# Reading a nanobody interface with a CopG family regulator

The target, a CopG family transcriptional regulator from Halobacteria: MSSSPQTETYEVTLTRDEQWVAHHVLSNRFDEALDDDETPPEWVLESLEAIEADAETRLTGSQADRLYTALTAYVDRDDAPDGDVVHGSAALETLEGVREA

The binder, in its starting form: QVQLVESGGGMVQPGGSLRLSCAASGFTFSVHAMSWVRRAPGKGPEWVSTIFFTGQMTSYADSVKGRFTISRDNAKNTLYLQMNSLKPEDTALYYCARDPGPTLDPPDAHWGQGTQVTVSS

This is the structural model for those sequences.
């Protein structure tokens, strides 16, 4: 097994509300694949499991990058509620710090 | 098609207990956060509780903490709400909701038709 930066895990400290927005985005991505009769991407379920863990949320670099991209798309939607945009944007700032480190 | 069907409501005296159920179909229940949301007469929706997909993470509105317990059975595609020490202010139509998030109005949320809970002497 390779020990690359993309397989190392990083602590991602999210508030309860940020976790809910991230979870919402990931669950919707899962449903979108099923609605299109496709296999949901493995990274989606892995990230959902990471976010629900009792301990600190830990993500691989690949998970953080993909979650960042998905959250960006969500907060940019015309129909995203203002509260979700606030919490989602805060989560993006946290993920940006992990990606840059 | 997504279907959420609530049941278990009814009339009960203050201090009583009820257990609500929500039967889910048409989606992969085991990967979705689920919530209970209620509407009191003449009021807008009020979030009650959320449970994440493994059941390990739960959250409750302050008004129901210690009295209500959310749970899920992923093998039966069913969400539950055990309501103890019921008060007249708990009177409401209780809805099962998929993926409501913290704002109760995400664009992809799905709701059931609701089950009525009435707490009065």

The site is largely helical. Target W20, H23 and H24 offer rings for packing, while R16, D31, E52, R77 and D84 supply charges. The nanobody's CDR1 loop lies by target F30, CDR2 spans R16 to E52, and CDR3 reaches from W20 to the loop holding P81. Numbering is sequential along each chain and follows no antibody scheme.

All structures and outcomes here are computed, and none is measured in a laboratory. Each round makes one substitution in the best design so far and is judged against it.

## Round 1: S59D

Binder S59, in CDR2, hydrogen-bonds to target R16 and rests against W20. Bottom line on S59D: improved predicted binding.

The aspartate gives up W20 and forms a salt bridge with R16. A negative charge probably suits this basic neighbour better than a neutral hydroxyl does. S59D is carried forward.

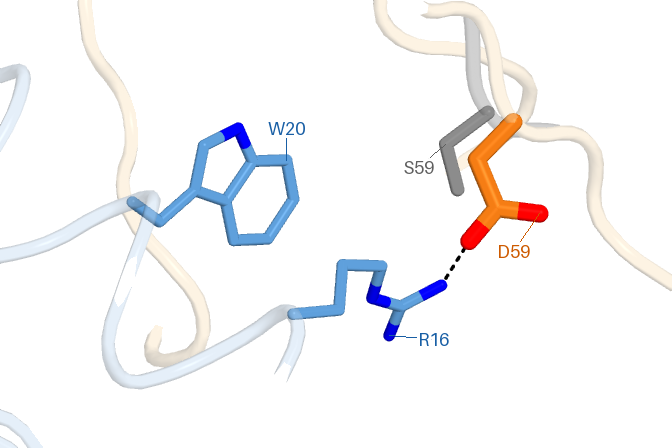
S59D with target R16 and W20, showing the old side chain in gray, the new one in orange and target residues in blue. Here and below, any dashes link polar atoms that lie close in one sampled model; the text follows the consensus of the predictions, so the two can differ.

## Round 2: P106R

In CDR3, binder P106 lies against target H24. Predicted binding strength for the P106R variant is higher than for the best design so far.

Arginine keeps H24, reaches W20 and makes a salt bridge with target D84. Nearby, binder D99 gains a hydrogen bond to H24, while P102 loses several contacts. The gain may come from the new charge pair, from the loop resettling without proline, or both. P106R is kept.

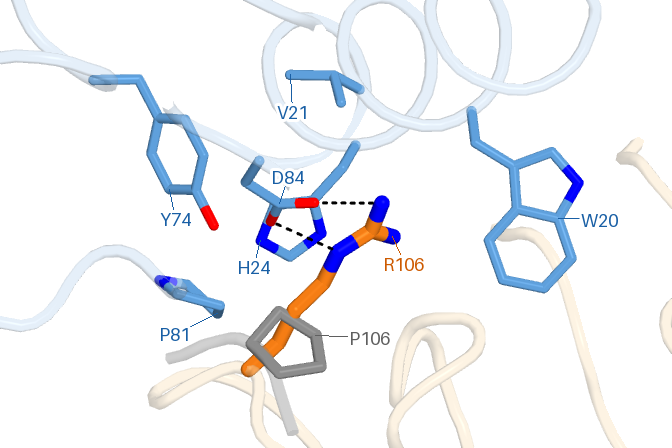
P106R beside target W20, H24 and D84.

## Round 3: R106T

Binder R106 now touches target W20 and H24 and pairs with D84. With R106T in place, the target is predicted to be engaged less well.

Threonine retains H24 but leaves W20, and the salt bridge becomes a hydrogen bond. Binder D99 also loses its hold on H24, so the cost may be spread across the loop. Arginine stays.

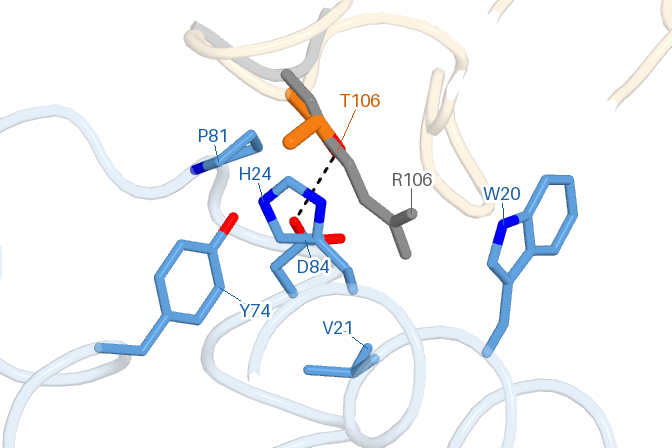
R106T among target W20, H24 and D84.

## Round 4: F53G

Binder F53, in CDR2, contacts target H23, L48, E49 and E52, and its backbone hydrogen-bonds to E52. When introduced into this binder, F53G improves modelled binding.

Only that backbone bond survives, and binder G55 and Q56 lose their own bonds to E52. The contacts do not explain the gain. Possibly the ring crowds the target, or glycine permits a more relaxed turn. F53G is carried forward.

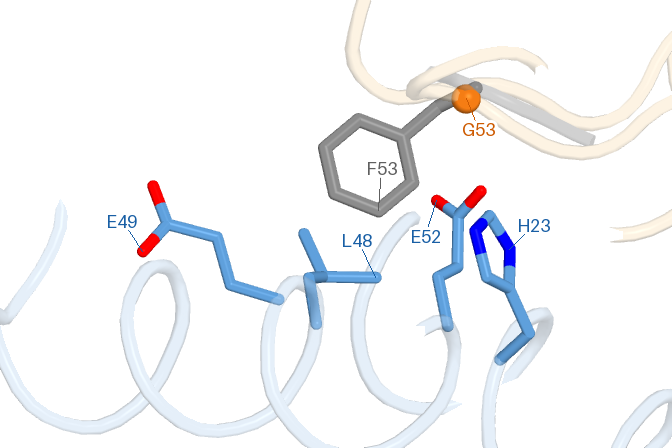
F53G with target H23, L48, E49 and E52.

## Round 5: V31I

In CDR1, binder V31 meets target F30 and L48 and makes a backbone hydrogen bond to S27. Bottom line on V31I: predicted binding essentially unaffected.

Isoleucine touches the same residues without the hydrogen bond. This hydrophobic patch seems to accept either branched side chain. Valine stays.

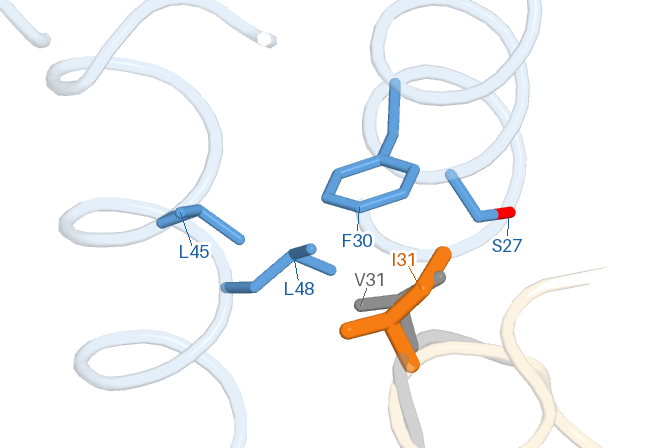
V31I near target S27, F30 and L48.

## Round 6: F52M

Binder F52, in CDR2, sits against target W20, H23 and E52. Computed binding strength for the F52M variant seems level with the best design so far.

Methionine keeps these partners and adds target Q19. A flexible nonpolar chain can apparently cover this surface about as well as a ring. The substitution is not kept.

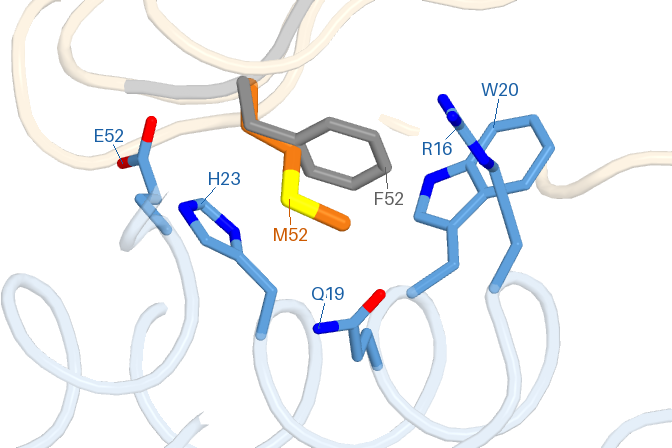
F52M with target Q19, W20, H23 and E52.

## Round 7: Q56F

Binder Q56, also in CDR2, only grazes target E52, A53 and D54. With Q56F in place, the target is expected to be engaged about as well as before.

The ring settles against D54, an acidic loop residue that probably offers little to a hydrophobic partner. Glutamine stays.

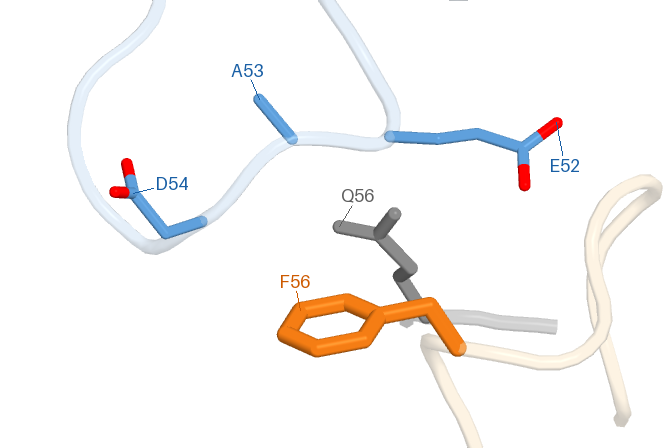
Q56F beside target E52, A53 and D54.

## Round 8: D99L

In CDR3, binder D99 touches target H24 and hydrogen-bonds to it. Introducing D99L has no clear effect on predicted binding.

Leucine instead lies against target W20 and bonds to it through the backbone. Binder P100 picks up H24, while D105 and P107 lose target P81. Gains and losses along the loop plausibly cancel. Aspartate is retained.

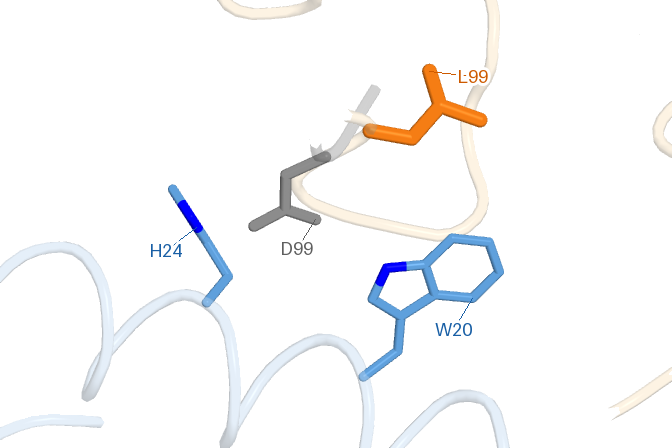
D99L with target W20 and H24.

## Round 9: Q56L

Binder Q56 still sits at the fringe of target E52, A53 and D54. Bottom line on Q56L: little change in modelled binding.

Leucine merely brushes E52. With amide, aromatic and aliphatic side chains faring alike, this position appears too peripheral to matter much. Q56 stays.

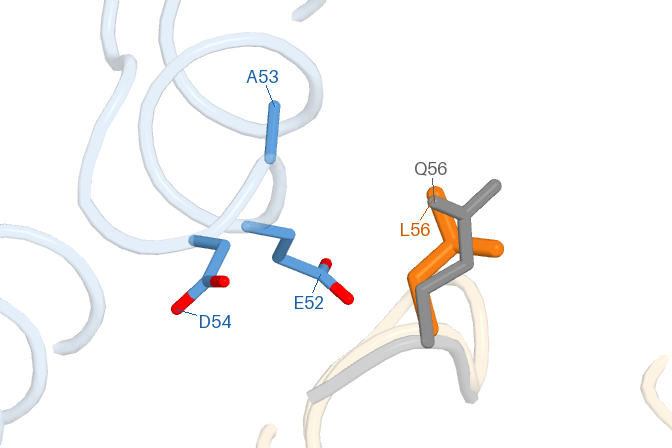
Q56L near target E52, A53 and D54.

## Round 10: M57W

Binder M57, in CDR2, leans on target R16 and Q19. Predicted binding strength for the M57W variant is higher than for the best design so far.

Tryptophan keeps R16 and hydrogen-bonds to Q19, which binder F52 now touches too, although binder V31 loses its links to target S27 and L48. The indole likely helps by combining a broad face for arginine with an NH for glutamine. M57W is carried forward.

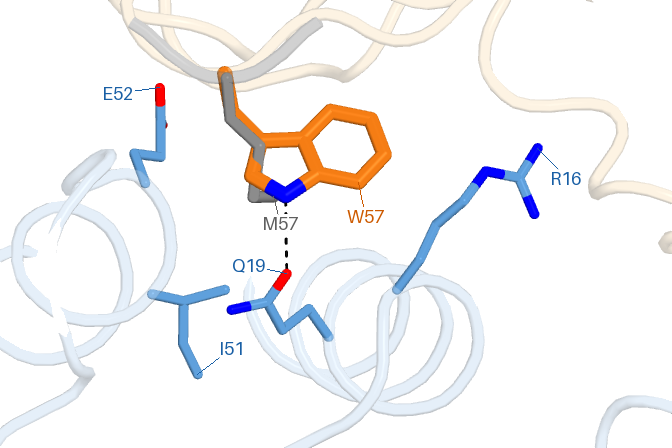
M57W with target R16 and Q19.

## Round 11: G101A

In CDR3, binder G101 makes only glancing contact with target W20. With G101A in place, the target is predicted to be engaged less well.

Alanine likewise hardly reaches W20, but binder D99 loses a hydrogen bond to it, and binder R106 and P107 lose packing against target D84 and D79, respectively. Even a methyl group seems to disturb the loop's shape. Glycine stays.

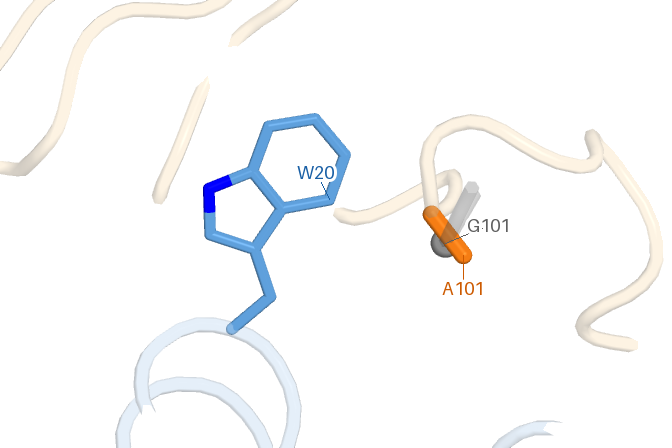
G101A beside target W20.

## Round 12: R106W

Binder R106 lies along target H24 and D84, forming a salt bridge with the latter. When introduced into this binder, R106W severely impairs predicted binding.

Tryptophan touches W20, H24 and D84 and even hydrogen-bonds to D84. However, the charge pair is gone, as are the hydrogen bonds from binder D99 to W20 and H24. The rigid bulk probably displaces its neighbours. R106W is dropped.

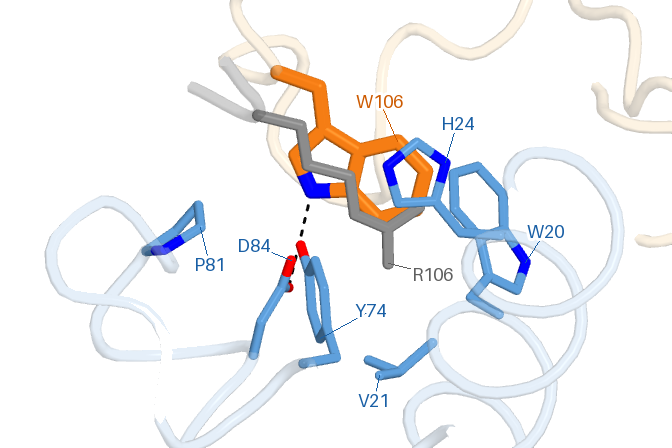
R106W among target W20, H24 and D84.

## Round 13: P107H

Binder P107, in CDR3, rests on the target loop at D79 and P81. Bottom line on P107H: computed binding about the same.

Histidine only skims D79, and binder D108 loses its salt bridge to target R77, while binder P102 gains target D17. Either the lost contacts contribute little or the shift compensates for them. Proline stays.

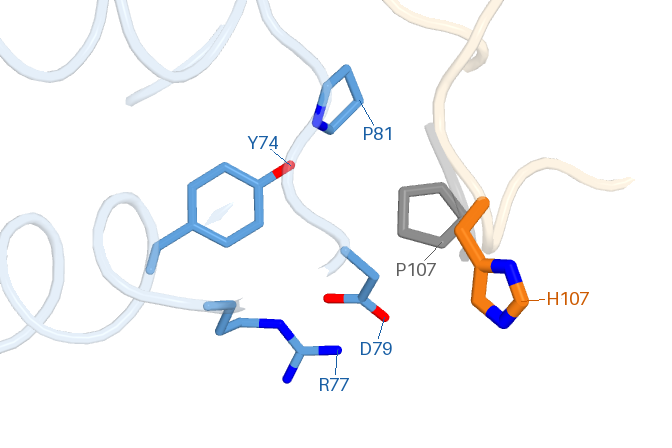
P107H with target R77, D79 and P81.

## Round 14: D105L

Binder D105, in CDR3, touches target P81. Predicted binding strength for the D105L variant seems level with the best design so far.

Leucine makes the same contact, suggesting that charge matters little here. Elsewhere, the salt bridge from binder D59 to target R16 disappears with no evident cost, a caution against leaning too hard on one modelled bond. D105L is not kept.

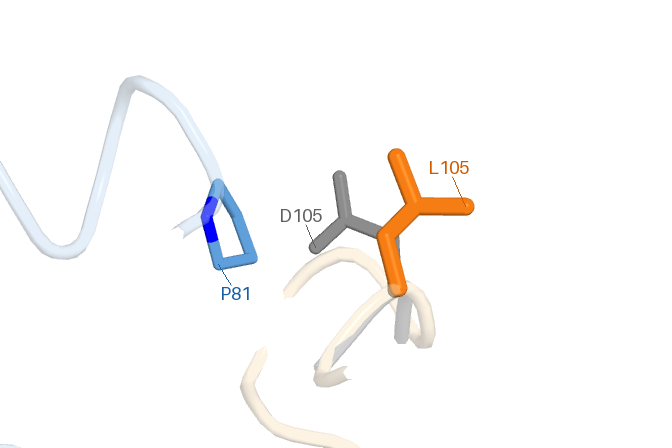
D105L beside target P81.

## Round 15: G101L

Binder G101 remains at the edge of target W20. With G101L in place, the target is predicted to be engaged far worse.

Leucine does make contact with W20, yet binder D99 again loses its bond to that residue, and R106 its packing against target D84. The penalty grows from alanine to leucine, suggesting that the loop has no room for a side chain here. Glycine stays.

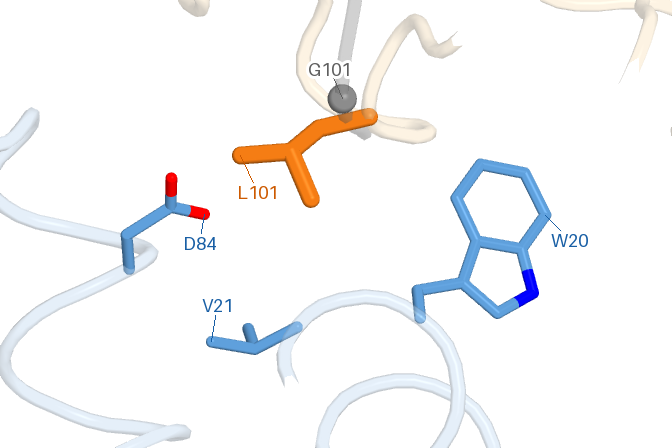
G101L with target W20, V21 and D84.

## Round 16: R106S

Binder R106 still contacts target H24 and pairs with D84. Introducing R106S leaves predicted binding about the same.

Serine scarcely reaches target H24, Y74 or P81, but binder P100 gains target W20, and P102 gains D17 and V21. A small residue may let the loop repack enough to replace the salt bridge. Threonine, tried in an earlier design, may fare worse because it is branched. Arginine is retained.

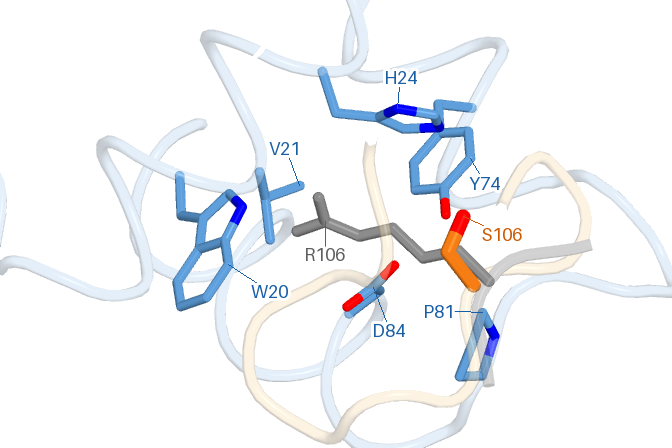
R106S among target H24, Y74, P81 and D84.

## Round 17: F52M

With W57 now in the binder, F52 contacts target Q19, W20, H23, I51 and E52. Bottom line on F52M in this setting: predicted binding essentially unaffected.

Methionine holds W20, H23 and E52 but not Q19 or I51, and binder D59 loses its bridge to target R16. As in round 6, covering the central patch appears sufficient. Phenylalanine stays.

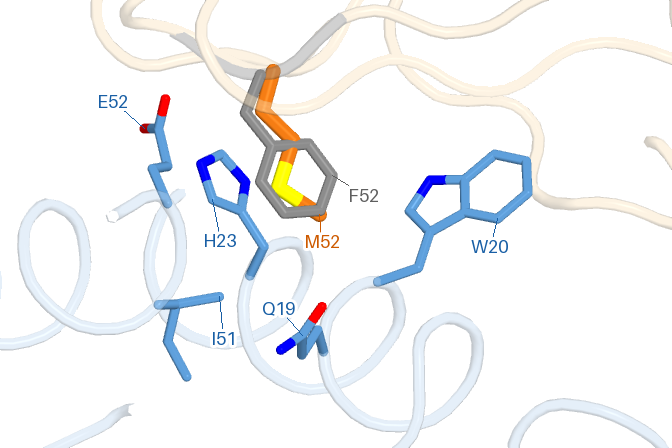
F52M with target Q19, W20, H23, I51 and E52.

## Round 18: G53W

Binder G53 meets the target through a backbone hydrogen bond to E52. Computed binding strength for the G53W variant is far lower than for the best design so far.

Tryptophan contacts target H23 and E52 and hydrogen-bonds to E52. Meanwhile, binder F52 loses Q19 and H23, and framework W47 loses target W20. Bulk here seems to lever neighbours off the target, consistent with round 4. Glycine stays.

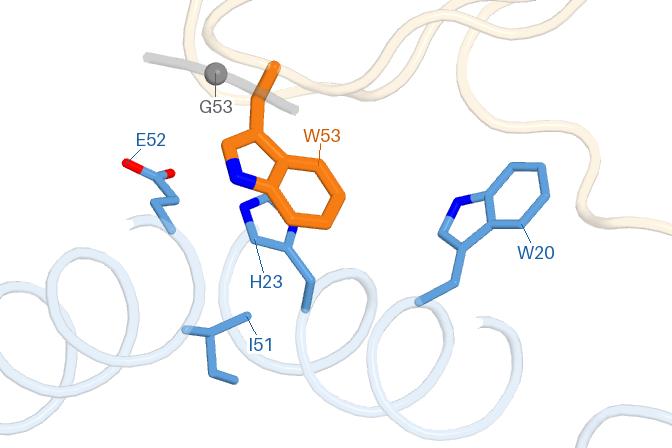
G53W near target W20, H23 and E52.

## Round 19: T54R

Binder T54, in CDR2, touches target E52 and hydrogen-bonds to it through both backbone and side chain. With T54R in place, the target is expected to be engaged about equally well.

Arginine keeps the backbone bond and trades the side-chain bond for a salt bridge with target E49, apparently an even exchange. Threonine is retained.

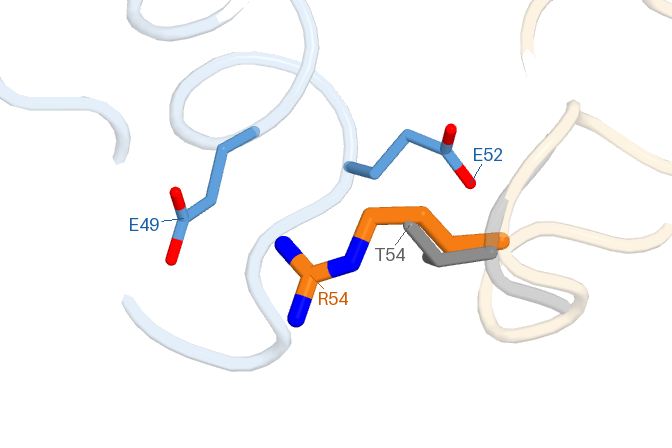
T54R with target E49 and E52.

## What this target wants from a binder

The best design overall combines F53G, M57W, S59D and P106R. It is predicted to bind far better than the start, with a confidently modelled interface.

Its sequence: QVQLVESGGGMVQPGGSLRLSCAASGFTFSVHAMSWVRRAPGKGPEWVSTIFGTGQWTDYADSVKGRFTISRDNAKNTLYLQMNSLKPEDTALYYCARDPGPTLDRPDAHWGQGTQVTVSS

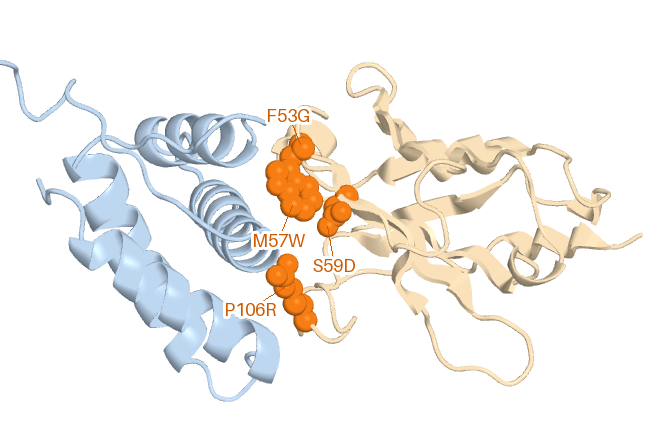
The final complex, with the target in pale blue, the binder in pale orange and side chains that differ from the start as orange spheres.

The predictions favor nonpolar cover for target W20 and H23, supplied by phenylalanine or methionine at binder position 52, with W47, T50 and P102 also surrounding W20. Beside target R16 and Q19, they favor tryptophan at 57 and aspartate at 59. Target E52 takes backbone hydrogen bonds from binder positions 53 and 54.

In CDR3, arginine at 106 suits target D84, although serine does about as well, so the salt bridge appears replaceable. Proline, threonine and especially tryptophan are disfavored there. Binder positions 31, 54, 56, 99, 105 and 107 tolerate the substitutions tried without gaining from them.

Above all, the predictions favor glycine at binder positions 53 and 101. Aromatic rings at 53 and even alanine at 101 are best avoided, because a side chain can make contacts of its own while costing its neighbours theirs.